Engineer: What surface of the target does this binder cover?

Analyst: A largely nonpolar stretch of strands, with neighbouring loops and a little helix, on a Lactococcus peptidase S24/S26A/S26B/S26C domain-containing protein. The 90-residue minibinder pairs its third strand with a target strand and lays its second helix alongside. All structures and outcomes here are computed, not measured.

Engineer: The target sequence is: MMENEKEKTELRHIKISAIINASDEHEPDIKNEQVVGLEPLRGQELENGEYYFIKYQGKKMIRKIYFAENGLMLIRVNPKYPSEYYEFTEDKGKQLVVLAKINIHYKFNK

The starting binder, our first reference, is: QSLRIRLPVSDSFDRRAYRLVRRFLRRVKNPNIKIVEKALEYFLQEIYRYYKKRGNGNYFFVVSIEIDDDGRVLIQVDDDGDDFDFDDDQ

Structure prediction before any mutation:
């Protein structure tokens, strides 16, 4: 593996963005104290069954997202926490905003 | 609650950043703060080692921290860049 940091694509540097998870909402997939990465979407479409960092109802949160007919299922993987259904809307004040994709295998973890 | 700080990349960046962030975290009444402090110290050390290898001459780090009532902590480190809107209220 040739990652001696001599070969920097884009040369400005790799942006570092992460969340330190401090809850059991996504156990067992994401543990308490686990660092997960934030990856910009860069025009990518949402992927069914992946984790995303979102802003919804005035709060930023991590949710596993599944597609539904006219909206999204917002899942907290720990079954102690209820799932939520988000129905697509044109009301900007109630829209869900996807901020980043979550990388649960973030290399700065630990 | 939120914190946004801008620090030069220099010797001891990780210790300087952690000291400021820790003072902020210890003033926050959040039951998950103890969990966060240790993980944060490690993360800042790894970030510093990463940037030190790159020979950062004129870069500043922006460290943004947001903590909600549920104990979720968001940490972002950028090189004087733009664009996660963690902290419009600061």
């Amino acid at each position: 593996m040739m990652e001696n940091e001599k070969e920097k694509t884009e040369l400005r540097h790799i942006k570092i963005s992460a969340i330190i998870n401090a809850s059991d909402e996504h156990e067992p997939d994401i543990k308490n104290e686990q660092v997960v990465g934030l990856e910009p979407l860069r025009g990518q479409e949402l992927e069914n069954g992946e984790y995303y960092f979102i802003k919804y109802q005035g709060k930023k949160m991590i949710r596993k997202i599944y597609f539904a007919e006219n909206g999204l299922m917002l899942i907290r993987v720990n079954p102690k926490y209820p799932s939520e259904y988000y129905e697509f809307t044109e009301d900007k004040g109630k829209q869900l905003v996807v901020l980043a994709k979550i990388n649960i295998h973030y290399k700065f973890n630990k | 609650q939120s914190l946004r700080i801008r620090l030069p990349v220099s010797d001891s960046f990780d210790r300087r950043a952690y000291r400021l962030v820790r003072r902020f975290l210890r003033r926050v009444k959040n039951p998950n703060i103890k969990i966060v402090e240790k993980a944060l110290e490690y993360f800042l050390q790894e970030i510093y080692r990463y940037y030190k290898k790159r020979g950062n001459g004129n870069y500043f780090f922006v460290v943004s921290i947001e903590i909600d009532d549920d104990g979720r902590v968001l940490i972002q480190v950028d090189d004087d860049g733009d664009d996660f809107d963690f902290d419009d209220d600061q």

Consider the binder substitutions L74→V + D82→G. Do they raise, lower or preserve binding?

Analyst: They lower predicted binding, so the reference stays. L74 grazes target A18, I19, L38 and F53, while valine rests against I19 and F53. Position 82 has no steady contact either way. These contacts don't explain the decline.

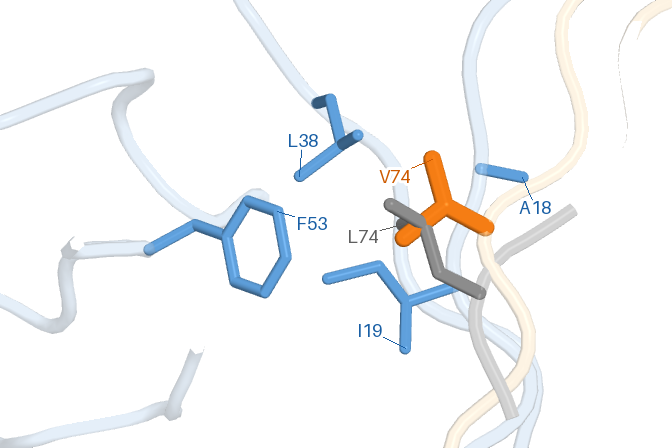
L74→V near target A18, I19, L38 and F53, with the old side chain gray, the new one orange and target residues blue. Throughout, dashed lines are the polar contacts of just the one model drawn; a bond that most other predictions lack is treated as absent in the text.

Engineer: How does D79→Y + F84→M fare against the reference?

Analyst: It is predicted to fare worse. D79 hydrogen-bonds to target H13, F84 has no lasting partner, and the mutant cannot be placed reliably. Losing aspartate's hydrogen bond may matter, but neither substitution is isolated.

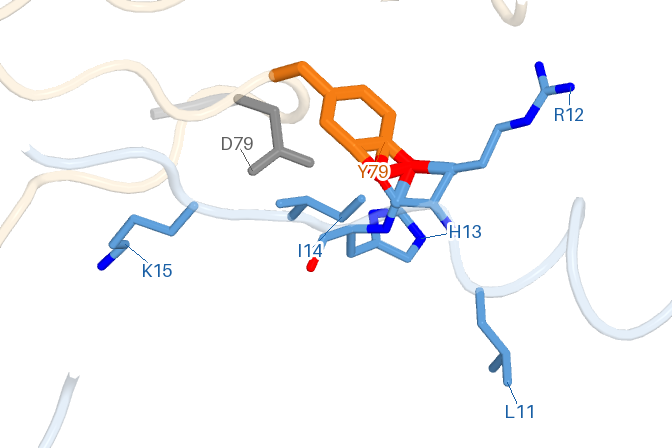
D79→Y beside target L11, R12, H13, I14 and K15.

Engineer: Is it true, as my colleague thinks, that Q76→I + D82→S binds more poorly?

Analyst: No, predicted binding is comparable, and the reference stays. Position 76 trades target S17 for I19 and F53, and S82 brushes target K15. The pose shifts, adding helix contacts but breaking backbone hydrogen bonds to target A18 and I20. The gains and losses may cancel.

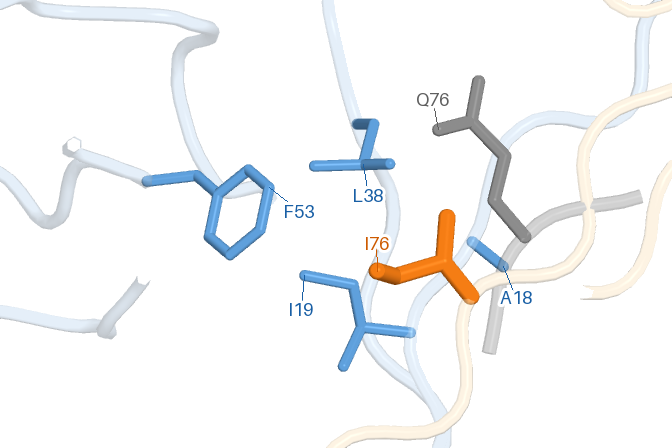
Q76→I near target A18, I19, L38 and F53, with the old binder laid onto the new pose.

Engineer: Describe how Y50→F + D79→S binds compared with the reference.

Analyst: More weakly, by prediction. Y50 lies against target I14 and D79 bonds to target H13, whereas the mutant has no trustworthy pose. It removes a hydroxyl and a carboxylate together, so neither can be blamed alone.

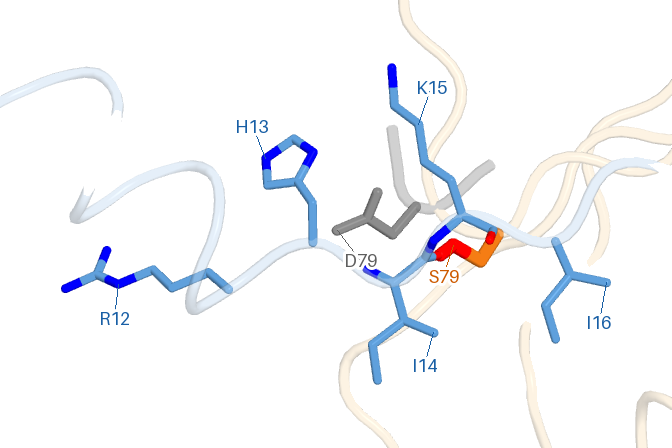
D79→S beside target R12, H13, I14, K15 and I16.

Engineer: Consider R72→G + L74→R. What happens to binding?

Analyst: Predicted binding drops sharply. R72 touches target I19 and bonds to the backbone of target K60, while L74 sits by a nonpolar patch. The mutant's placement is uncertain. Glycine may loosen the strand, and arginine may bring charge where it is poorly accommodated.

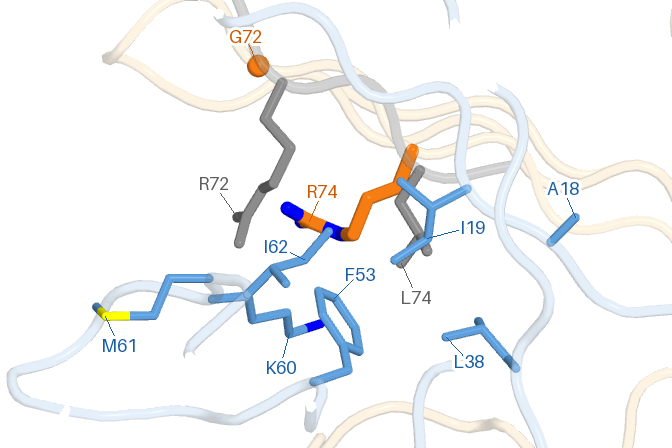
R72→G + L74→R near target A18, I19, L38, F53 and K60.

Engineer: How does N32→L fare?

Analyst: Better in the prediction, and it becomes the reference. The loop asparagine only skims target A22, but leucine settles against target I20 and E33. Binder R72 also gains target N21 and A22. A nonpolar side chain probably covers I20 better.

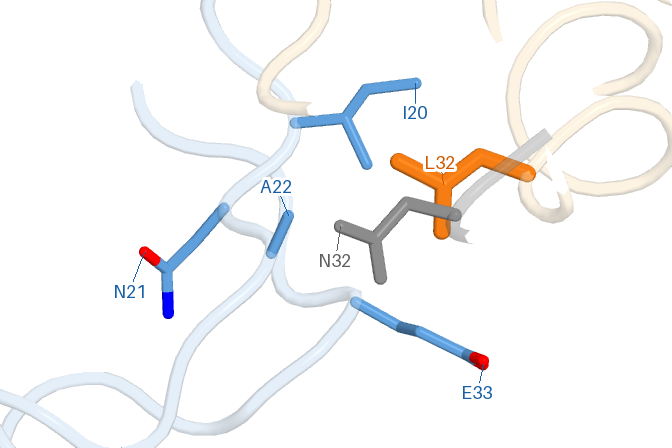
N32→L near target I20, N21, A22 and E33, with the old binder laid onto the new pose.

Engineer: My colleague expects R72→Y to bind more poorly. Is that so?

Analyst: Yes, the prediction agrees. Tyrosine keeps target N21 and reaches M61 and I62, but gives up I19, A22 and the hydrogen bond to the K60 backbone. Arginine's flexible stem and hydrogen-bonding tip seem to suit this site better than a rigid ring.

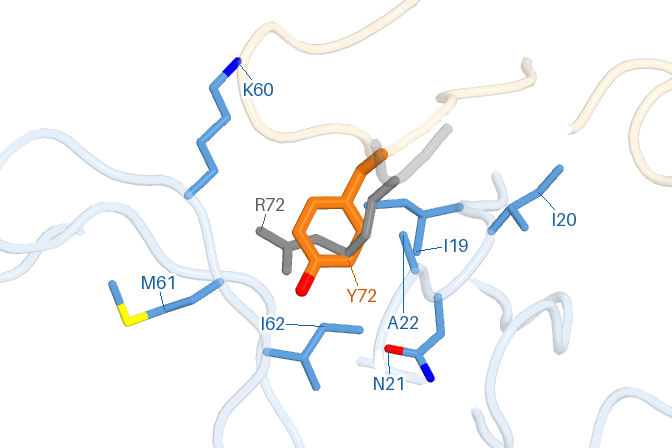
R72→Y among target I19, N21, A22, K60, M61 and I62.

Engineer: Describe how Y42→F + D79→E binds.

Analyst: It is modelled to bind more weakly, in a different pose. Y42 leans on target F108, and D79 touches target H13 and hydrogen-bonds to the I14 backbone. Neither replacement holds a steady contact. Glutamate keeps the charge, so length may matter at 79, though the missing hydroxyl at 42 could also contribute.

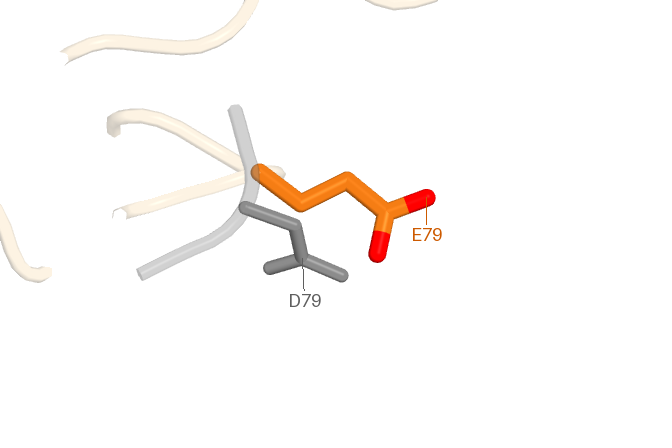
D79→E with the old binder laid onto the new pose and no target residue close enough to draw.

Engineer: Consider I75→L + D87→F. Does it raise, lower or preserve binding?

Analyst: It raises predicted binding, and both substitutions join the reference. Position 75 keeps its backbone bond to target A18 but leaves I20. D87 has no steady partner, while phenylalanine just reaches target K60. Binder L74 gains target F53, and binder R72 loses target N21 and A22. This mixed exchange offers no clear cause.

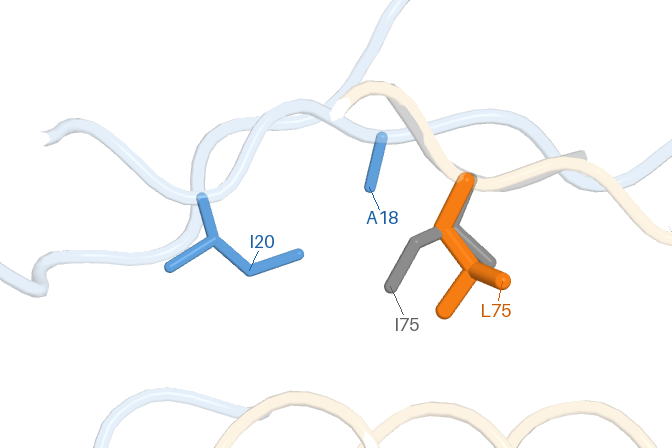
I75→L beside target A18 and I20.

Engineer: How does A39→L + Y50→F fare against that reference?

Analyst: Far worse, as computed. Both positions are on the second helix, with A39 against target F108 and Y50 against target I14. The mutant has no dependable pose. Extra bulk at 39 might disturb the helix's fit, but the pair leaves the cause open.

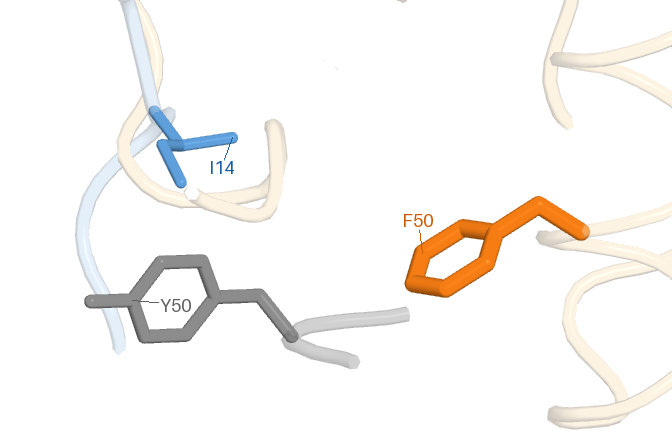
Y50→F beside target I14, with the mutant laid onto the earlier design's pose.

Engineer: Does Y50→F + D78→G bind more poorly, as my colleague thinks?

Analyst: No, it is predicted to bind more strongly and becomes the reference. Phenylalanine keeps tyrosine's contact with target I14, so that contact needs no hydroxyl. D78 rests on target K15, while glycine only grazes I14 and K15, and binder D79 loses its hydrogen bond to target H13. The contacts don't account for the gain, but Y50→F evidently can belong to a better design, depending on its company.

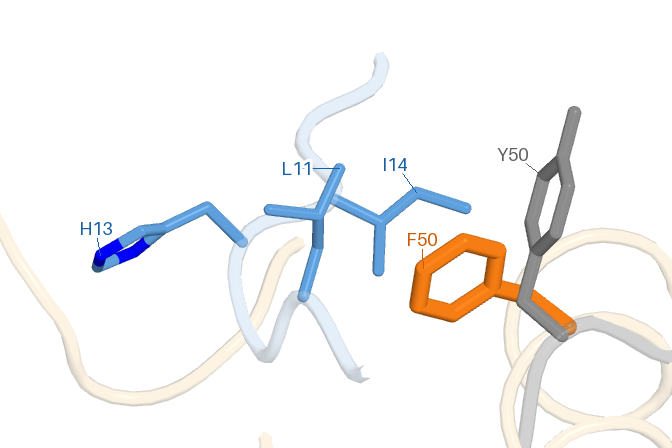
Y50→F near target L11, H13 and I14.

Engineer: Describe how D88→E binds.

Analyst: About as the reference does in the prediction, so it isn't kept. Aspartate's salt bridges to target K55 and K60 disappear, and glutamate finds no lasting partner. Binder D79 regains its bond to target H13, and binder D70 no longer sits near the like-charged target E25, which may compensate.

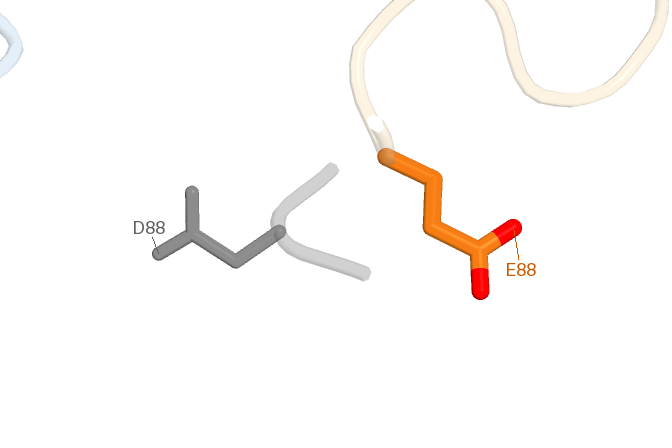
D88→E with the old binder laid onto the new pose and no target residue near enough to show.

Engineer: Consider I35→Y + D80→Q. What does it do to binding?

Analyst: It lowers predicted binding. I35 covers target I20 and E33, whereas tyrosine hydrogen-bonds to E33 but leaves I20. Position 80 has no steady contact in either form. Binder L74 also loses target F53. The new hydrogen bond may not repay the lost nonpolar contact.

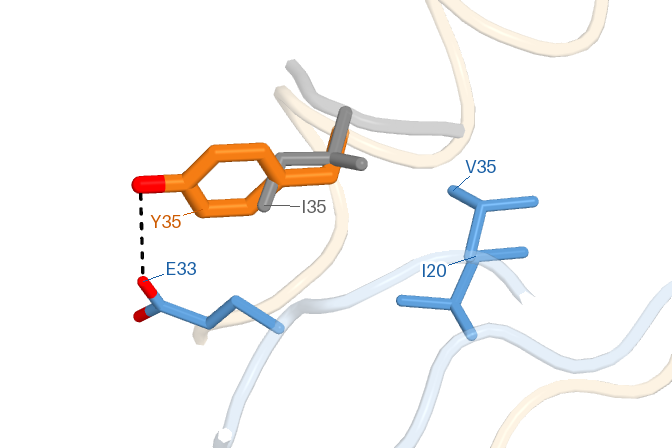
I35→Y near target I20, E33 and V35.

Engineer: How does L75→R fare?

Analyst: It is predicted to fare far worse. L75 pairs its backbone with target A18, and the mutant cannot be positioned with confidence. A charged side chain amid the paired strands, close to nonpolar target residues, is probably costly to bury.

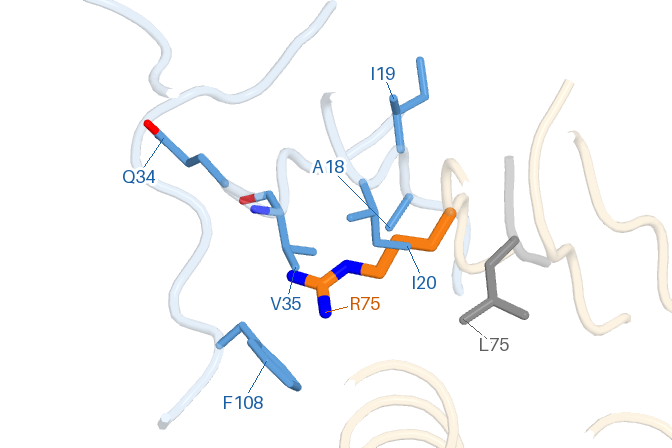
L75→R near target A18, I20, V35 and F108, with the mutant laid onto the earlier design's pose.

Engineer: My colleague thinks L75→M binds more poorly than the reference. Do you agree?

Analyst: No, modelled binding is comparable, and leucine stays. Methionine preserves the backbone bond to target A18. Isoleucine, leucine and methionine all support that pairing, suggesting that nonpolar character matters more here than exact shape.

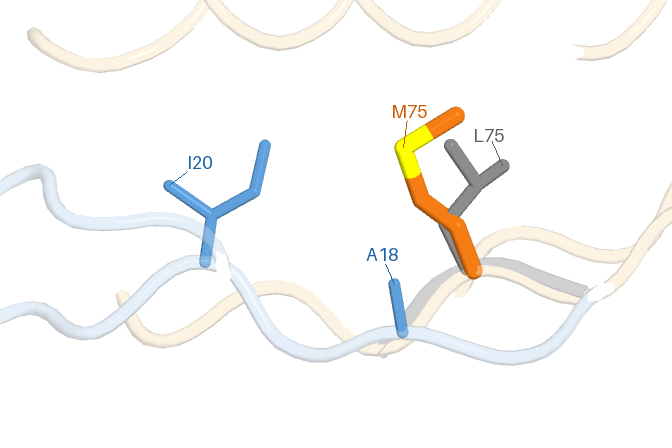
L75→M beside target A18 and I20.

Engineer: Describe how F43→R + F86→E binds.

Analyst: It is expected to bind more weakly. F43 covers target I16, A18 and Y106, and F86 covers target S17, L38, L99 and A100. In a shifted pose, arginine touches target I14 and I16 and bonds to the H13 and I14 backbone, while glutamate holds no steady contact. Replacing both rings with charges probably sacrifices too much nonpolar packing.

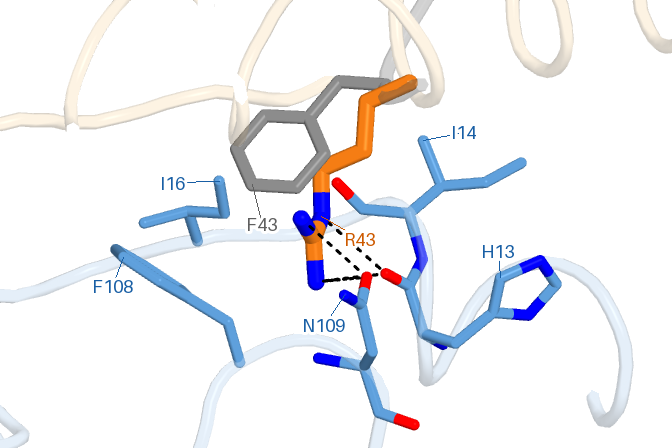
F43→R near target H13, I14, I16 and F108, with the old binder laid onto the new pose.

Engineer: Consider F87→Y. Does it raise, lower or preserve binding?

Analyst: It preserves predicted binding, and the reference stands. Phenylalanine brushes target K60, while tyrosine lies against target L99. However, binder F86 loses L99 and its backbone bond to K60, and binder L74 loses target F53. Contact seems to be redistributed without a net benefit.

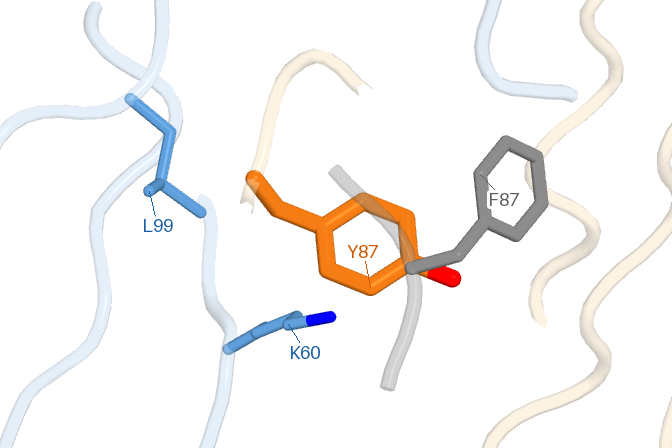
F87→Y near target K60 and L99, with the old binder laid onto the new pose.

Engineer: How does A39→L + I47→V fare?

Analyst: Better by prediction, so both are kept. Alanine touches only target F108, whereas leucine spans I20, V35 and F108. Valine retains isoleucine's contact with target I14, and binder F87 gains target F53 and L99. Leucine plausibly fills a nonpolar gap. Yet L39 and F50 also occur together in a far worse mutant, so V47, G78 or both may help accommodate them.

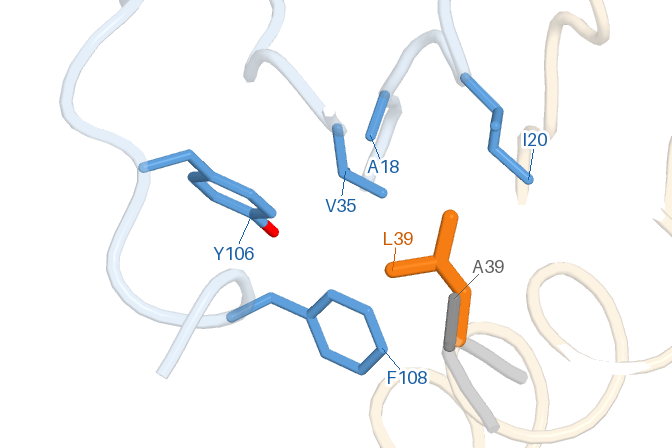
A39→L among target A18, I20, V35, Y106 and F108.

Engineer: Which design is best overall?

Analyst: The one carrying N32→L + A39→L + I47→V + Y50→F + I75→L + D78→G + D87→F. It is predicted to bind far better than the start, with a confidently modelled interface. Its sequence is: QSLRIRLPVSDSFDRRAYRLVRRFLRRVKNPLIKIVEKLLEYFLQEVYRFYKKRGNGNYFFVVSIEIDDDGRVLLQVGDDGDDFDFFDDQ

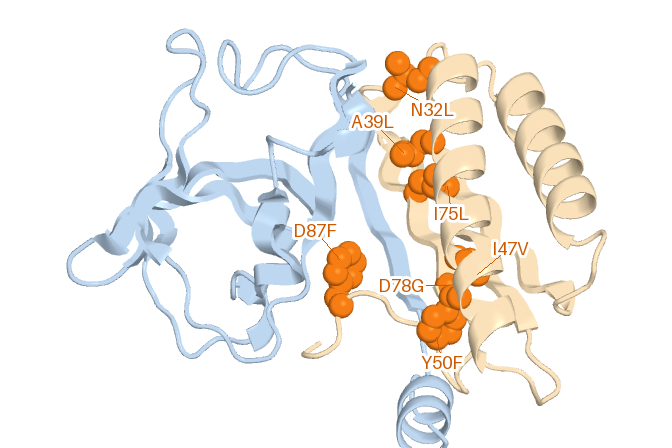
The final complex, with the target pale blue, the binder pale orange and side chains that differ from the start as orange spheres.

Engineer: What does this target want from a binder?

Analyst: The predictions favor a paired strand flanked by nonpolar side chains. Binder V73, L75, V77 and D79 make backbone hydrogen bonds to target I20, A18, I16 and I14, respectively. On one flank, binder L32, I35, V36 and L39 gather around target I20, with L39 also reaching target V35 and F108. Binder F43 covers target I16 and A18, and binder V47 and F50 cover target I14. On the other flank, binder L74 meets target F53, and binder F87 meets target L38, F53, L99 and A100.

They also favor keeping arginine at binder position 72 and, less certainly, aspartate at 79 beside target H13. Polar contacts accompany the packing: binder Q76 bonds to target S17, and binder E66 forms a salt bridge with target K60.

They disfavor arginine at binder position 75 and tyrosine at 72. Paired substitutions also caution against charges at 43, 74 and 86, glycine at 72 and tyrosine at 35. Only N32→L improves predicted binding in isolation, so the other favored substitutions are best carried with their partners.